# Fitting a nanobody to an archaeal MoaD/ThiS family protein

A surface that mixes greasy side chains with charged and polar ones poses a chemical problem: a binder must bury the first kind without stripping the second of hydrogen-bond partners. Here that surface belongs to a MoaD/ThiS family protein from a Thermoproteota archaeon, and the binder is a nanobody.

Target sequence: MKVRFKLFSIFREEAGASEVVVQIPEGSTILDAVKELARVKPRLKKRLLNGDGTLKRGFHLMRDQRWPKPDEKVRDGDLIVIFPPVGGG

Starting nanobody: QVQLVESGGGLVQAGGSLRLSCTASGYISSFYSVAWYRQAPGKERELVAAIYGDVITYYADSVKGRFTISRDNTKNTVSLQMDSLKPEDTAVYYCNAARRRGGFGDTEVFWGQGTQVTVSS

Backbone model:
Amino acid sequence: MKVRFKLFSIFREEAGASEVVVQIPEGSTILDAVKELARVKPRLKKRLLNGDGTLKRGFHLMRDQRWPKPDEKVRDGDLIVIFPPVGGG
Amino acid sequence: QVQLVESGGGLVQAGGSLRLSCTASGYISSFYSVAWYRQAPGKERELVAAIYGDVITYYADSVKGRFTISRDNTKNTVSLQMDSLKPEDTAVYYCNAARRRGGFGDTEVFWGQGTQVTVSS
Repeated sequence: MKVRFKLFSIFREEAGASEVVVQIPEGSTILDAVKELARVKPRLKKRLLNGDGTLKRGFHLMRDQRWPKPDEKVRDGDLIVIFPPVGGG
Repeated sequence: QVQLVESGGGLVQAGGSLRLSCTASGYISSFYSVAWYRQAPGKERELVAAIYGDVITYYADSVKGRFTISRDNTKNTVSLQMDSLKPEDTAVYYCNAARRRGGFGDTEVFWGQGTQVTVSS
């Protein structure tokens, strides 16, 4: 199944693309999708994942205008938006 | 409590323009994202445009180049300028705002009641 990542700011710059589509098995989670993104775009790994493979908390990851739990299942054709924290906030 | 109230909908001929406005009764500046969604009869609600943080904008491919989302935190409003309207843009348009309350999955989401936009051919 396909998951679309829209990447902004430093995430866009380090990926070299504003959008990355990943292919992952049926039944995959948000965390699985992020791991696949980090595999195809290795420069993102340290920004997205802790050393133990858990999701970092220093950025926003939105699906359906929500910040999902890492263990929530993704759906085919999901759009996931990744952007840095806003300043001054 | 935050309440979102949309305005500016109506009937317009194809090729025309409308400006939707959404006024919040709370502190809109605390939201990490604001958005417009639309729902046509018999279809699922779809994301039209969003502002993430203060400056990051997203547009659905179907409206890119024709619609412009903006926010004004001093007036506590979110707007959608819709130009070059097509009959396919006919839908109820909903204002949406979201903020993070804590850890993963802890998102607070608010919806308006919707405003009808009808584009005649």

All structures and binding effects below, however plausible, are computed rather than measured. Numbering is sequential along each chain and follows no antibody scheme. Replacements are always in the binder, and each variant is compared with the baseline, the best design so far.

## 1. R100V + V109E

In CDR3, R100 rests against target W67, while V109 grazes target Q65 and R66. The variant is predicted to bind the target worse. No reliable pose emerges, so contacts cannot show which replacement is responsible.

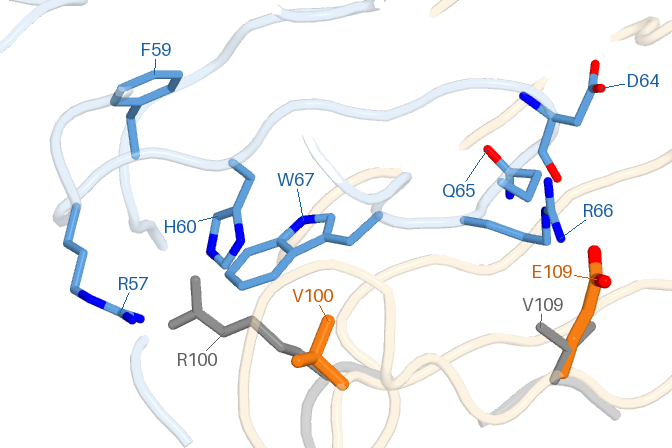
R100V + V109E near target Q65, R66 and W67, with old side chains gray, new ones orange and target residues blue. Only one of the repeated predictions is pictured each time, with dashes for its possible hydrogen bonds; some don't hold up in repeat predictions, and the text doesn't count them.

## 2. F104W + V109N

F104 in CDR3 contacts target L55, R57, W67 and P70; V109 skims Q65 and R66. Once both replacements are introduced, the predicted interaction strengthens, making this the baseline. W104 leaves R57 but reaches target F59, H60 and L61, and N109 hydrogen-bonds to the Q65 backbone. Either the larger ring or the new bond could help.

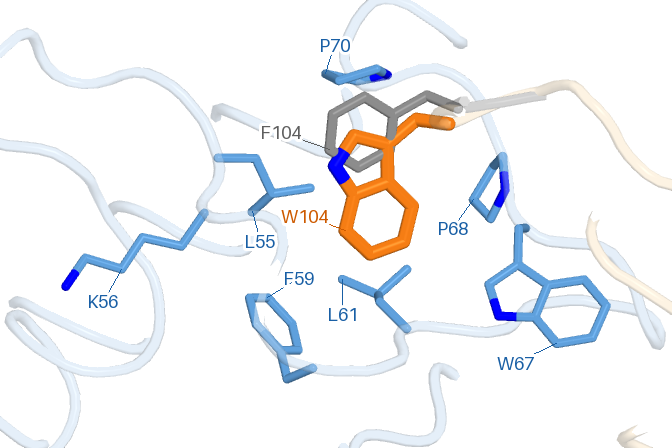
F104W among target L55, F59, L61, W67 and P70.

## 3. Y52I + T107V

Y52 in CDR2 covers target M62, V81 and F83. T107 in CDR3 lies against target R66 and W67, hydrogen-bonding to the W67 backbone. We'd expect binding to be far weaker than the baseline's. The complex has no dependable model, but losing both a ring and a bonding hydroxyl is plausibly costly.

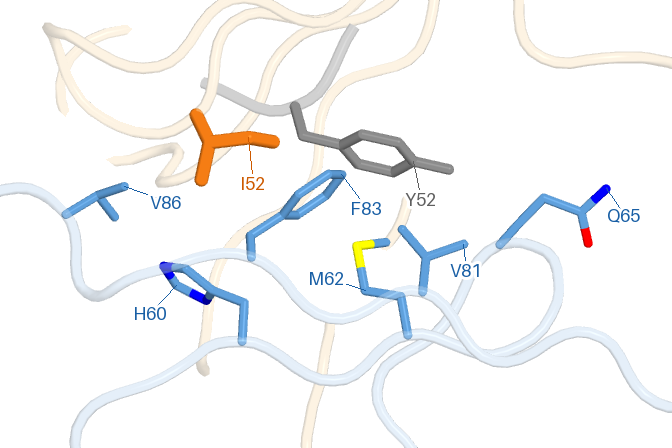
Y52I beside target M62, V81 and F83.

## 4. I56Y + G103D

I56 in CDR2 touches target F8, F83 and V86; G103 in CDR3 only brushes target R57. This variant is predicted to bind better and becomes the baseline. Y56 adds contacts with target S9 and P84, and D103 forms a salt bridge with R57. Broader coverage and charge pairing may both contribute, although W104 slips off F59 and H60.

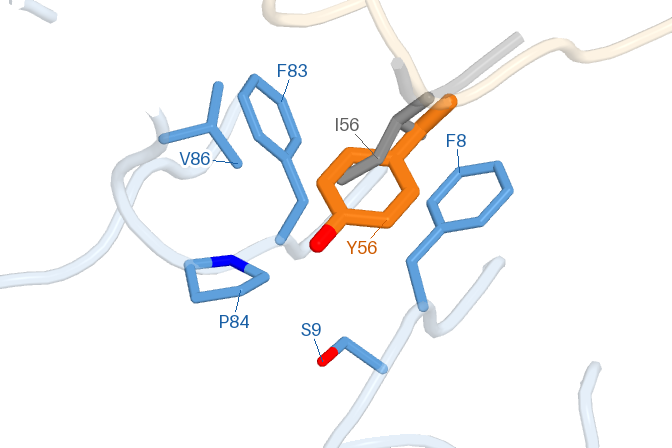
I56Y with target F8, S9, F83, P84 and V86.

## 5. Y52K + D103F

Y52 sits on target M62, V81 and F83, and D103 pairs with R57. With these replacements, the predicted interaction weakens sharply. No trustworthy pose is found. Lysine would bring charge to a greasy patch, and phenylalanine cannot form the salt bridge.

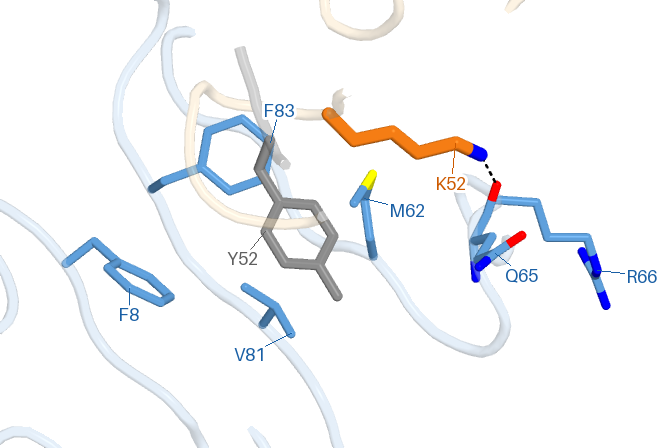
Y52K near target M62, V81 and F83.

## 6. S33L

S33 in CDR1 touches target M62 and hydrogen-bonds to Q65. For S33L, we'd expect weaker binding than the baseline's. Leucine contacts both residues but loses the bond, and binder Y32 loses its own to target H60. A small polar group seems better suited here.

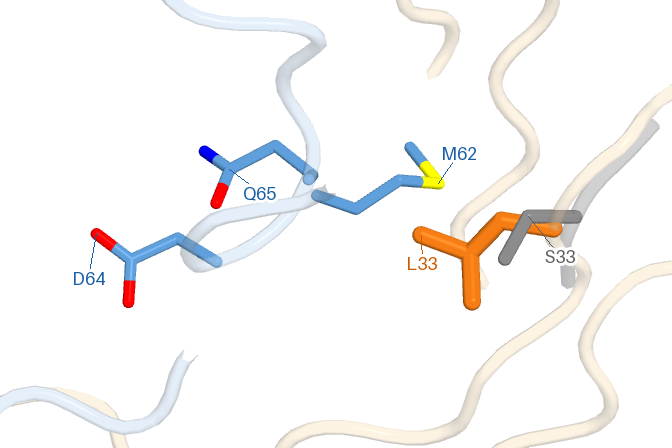
S33L beside target M62, D64 and Q65.

## 7. T57Q

T57 in CDR2 has only a glancing contact with target F8. The T57Q variant is predicted to bind about equally, and the baseline stands. Glutamine is just as peripheral, which likely explains the indifference.

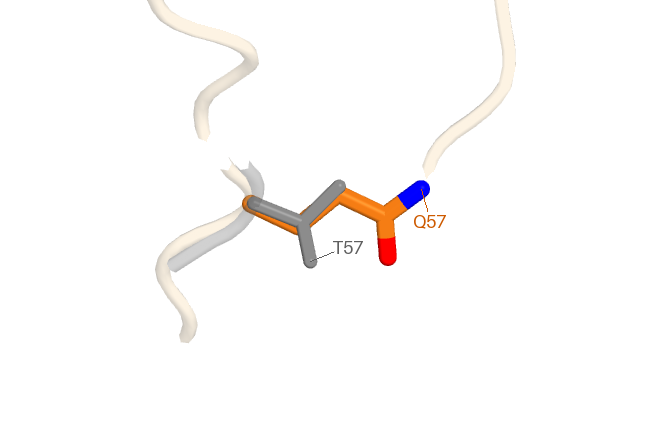
T57Q, with no target residue close enough to draw.

## 8. W104F + N109T

W104 nestles against target L55, L61, W67 and P70; N109 bonds to the Q65 backbone. Once both are replaced, the predicted interaction persists essentially unaltered, so the baseline stays. F104 trades L61 for target R57 and K69, while T109 lacks the backbone bond. Neither tryptophan nor that bond appears indispensable in this background.

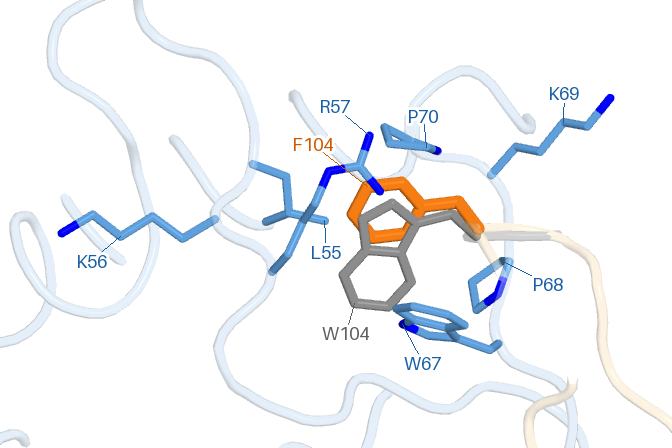
W104F among target L55, R57, W67, K69 and P70.

## 9. G53P + Y56R

In CDR2, G53 lightly touches target F83 and V86, and Y56 spans F8, S9, F83, P84 and V86. We'd expect this variant to bind more weakly than the baseline. P53 settles against F83 and V86; R56 leaves both but hydrogen-bonds to S9. Lost aromatic coverage or a stiffened loop could be responsible.

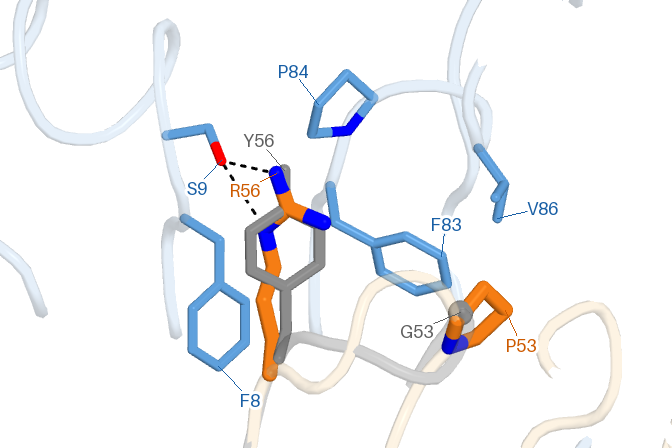
G53P + Y56R near target F8, S9, F83, P84 and V86.

## 10. Y58G

Y58 in CDR2 hydrogen-bonds to target R4 and lies across K6 and L79. The Y58G variant is predicted to bind far worse. The nanobody adopts a different pose, with G58 faintly touching target M62, Q65 and W67. The tyrosine apparently helps fix the binder's orientation on these strands.

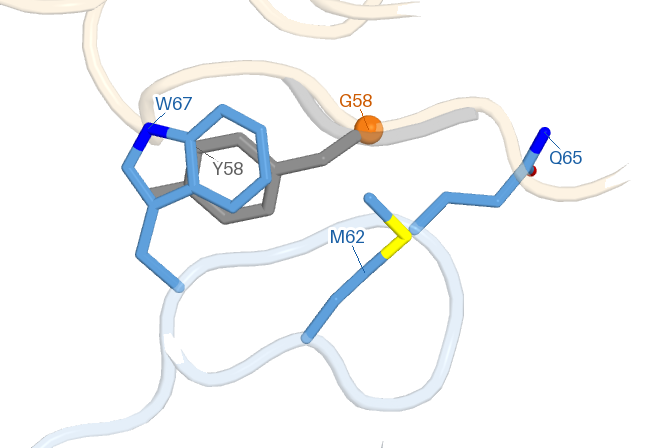
Y58G near target M62, Q65 and W67, with the old binder laid onto the new pose.

## 11. Y32T

Y32 in CDR1 contacts target H60, W67, F83 and G89, hydrogen-bonding to H60 and the V86 backbone. Once Y32T is introduced, the predicted interaction strengthens, giving a new baseline. Threonine keeps H60, W67 and F83 but neither bond. The contacts do not explain the gain; perhaps a smaller residue fits with less strain.

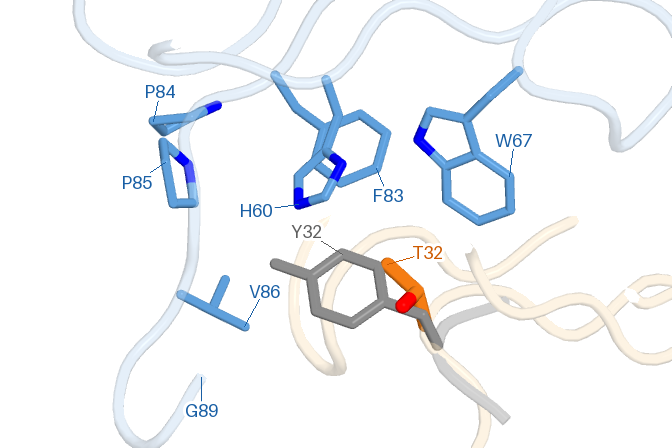
Y32T with target H60, W67, F83, V86 and G89.

## 12. Y58G

With T32 in place, Y58 rests on target K6 and L79. We'd expect Y58G to bind far more weakly than the baseline. The pose changes again. This baseline lacks the bond to R4, so the ring's packing is probably what matters.

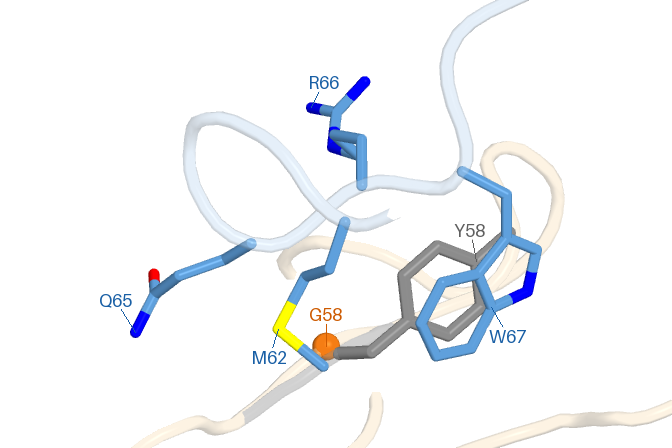
Y58G near target M62, Q65, R66 and W67, with the old binder overlaid on the new pose.

## 13. A35N + A98L

A35 in CDR1 and A98 in CDR3 both touch target Q65, and A98 also meets W67. The variant is predicted to bind far worse. N35 hydrogen-bonds to Q65 and L98 swaps W67 for M62, but binder S33 and N96 lose their bonds to Q65. The added bulk likely disrupts a snug polar pocket.

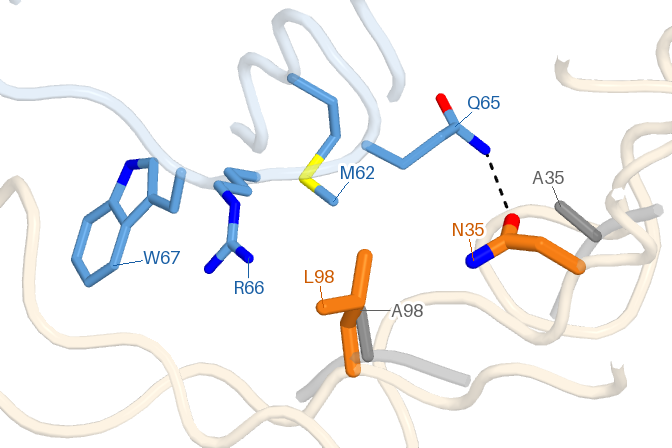
A35N + A98L around target M62, Q65 and W67.

## 14. Y56I + D103E

Y56 covers target F8, S9, F83 and P84, while D103 pairs with R57. With both replaced, the predicted interaction weakens. E103 preserves the salt bridge, but I56 retains only F8. The missing ring is the likelier cause, though glutamate's extra length is not tested alone.

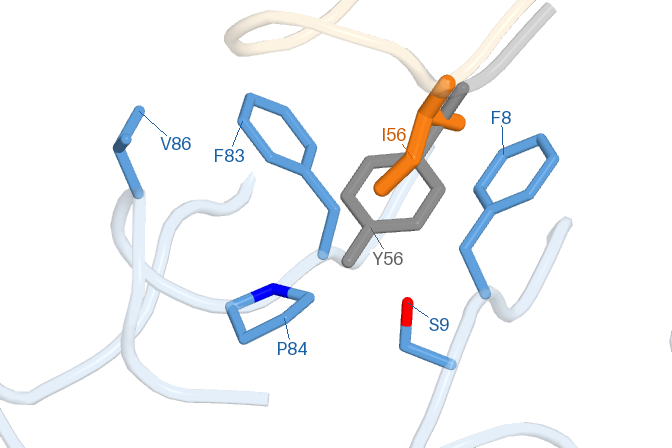
Y56I beside target F8, S9, F83 and P84.

## 15. N109Q

N109 hydrogen-bonds to the backbone of target Q65. For N109Q, we'd expect binding on par with the baseline, which is retained. The longer amide makes the same bond, suggesting some slack here.

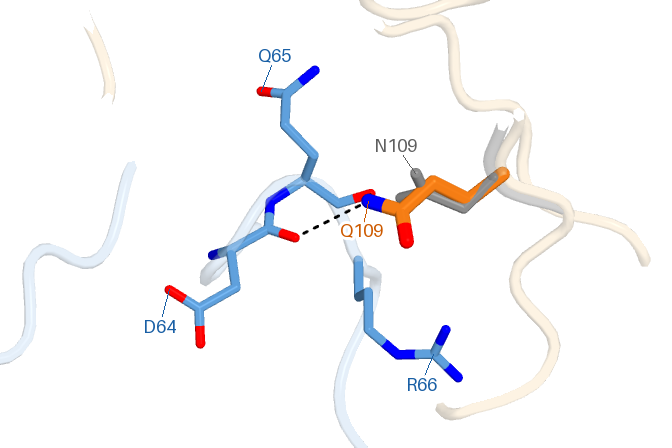
N109Q near target D64, Q65 and R66.

## 16. D106S + T107V

D106 in CDR3 grazes target W67; T107 contacts R66 and W67 and bonds to the W67 backbone. This variant is predicted to bind worse. S106 remains marginal, and V107 keeps the packing without the bond. Valine resembles threonine in shape, so the absent hydroxyl is a reasonable suspect, though D106S may contribute.

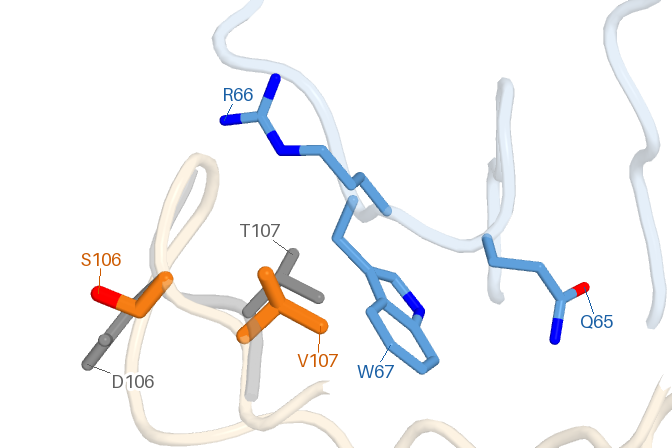
D106S + T107V beside target Q65, R66 and W67.

## 17. Y56I + D103G

Y56 lies over target F8, S9, F83 and P84, and D103 engages R57. Once both revert to their starting residues, the predicted interaction weakens. I56 again holds only F8, and G103 makes no lasting contact. Y56I accompanies a decline with or without an acid at 103, which points to the ring and leaves the salt bridge's value uncertain.

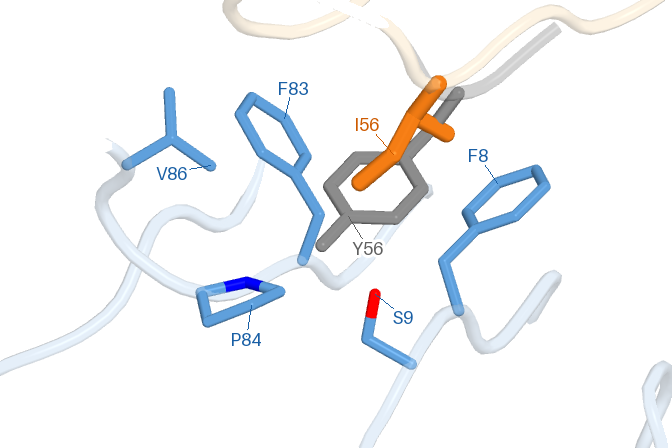
Y56I with target F8, S9, F83 and P84.

## 18. G53P + R99K

G53 skims target F83 and V86, and R99 in CDR3 just reaches W67. We'd expect binding far weaker than the baseline's. P53 presses on F83 and K99 remains marginal, so contacts offer little explanation. Both proline variants fare poorly, hinting that CDR2 needs glycine's backbone freedom, but neither isolates it.

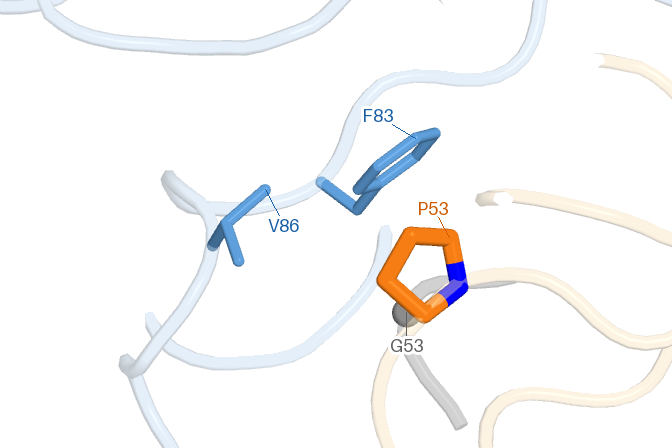
G53P near target F83 and V86.

## 19. V34T

V34 in CDR1 makes scant contact with target Q65. The V34T variant is predicted to bind about equally, leaving the baseline unchanged. Threonine is similar in size and equally uninvolved, which likely accounts for the result.

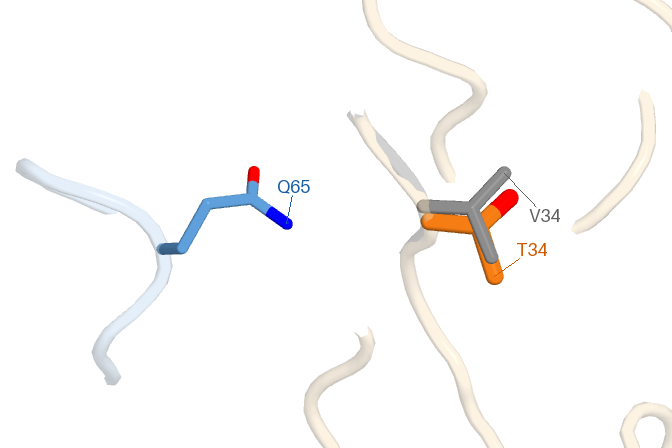
V34T near target Q65.

## What this target wants from a binder

The best design is variant 11, which carries Y32T + I56Y + G103D + F104W + V109N and is predicted to bind far better than the start, with a confidently modelled interface.

Final sequence: QVQLVESGGGLVQAGGSLRLSCTASGYISSFTSVAWYRQAPGKERELVAAIYGDVYTYYADSVKGRFTISRDNTKNTVSLQMDSLKPEDTAVYYCNAARRRGDWGDTENFWGQGTQVTVSS

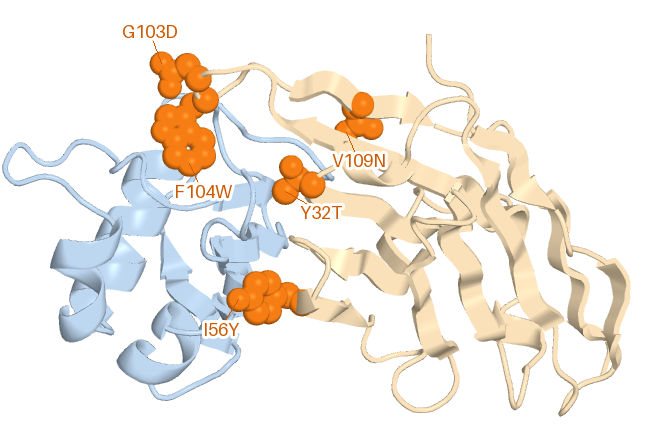
The final complex, with the target pale blue, the binder pale orange and side chains that differ from the start as orange spheres.

The predictions favor a row of CDR2 tyrosines: Y52 on target M62, V81 and F83, Y56 on F8, S9, F83 and P84, and Y58 on K6 and L79. Only Y58 is tested alone. Around target Q65, they favor small binder residues at 33, 35 and 98, leaving room for hydrogen bonds from S33 and N96. At binder position 32, threonine is preferred to tyrosine.

In CDR3, the modelled interface wraps target W67 with R100, an aromatic ring at 104, and hydrogen bonds from the G105 backbone and T107. An acid at 103 suits target R57, though its separate benefit is unproven. Binder positions 34, 57 and 109 tolerate modest changes.

The predictions argue against removing CDR2's rings or crowding Q65 and, less firmly, against proline at 53 or losing the hydroxyl at 107.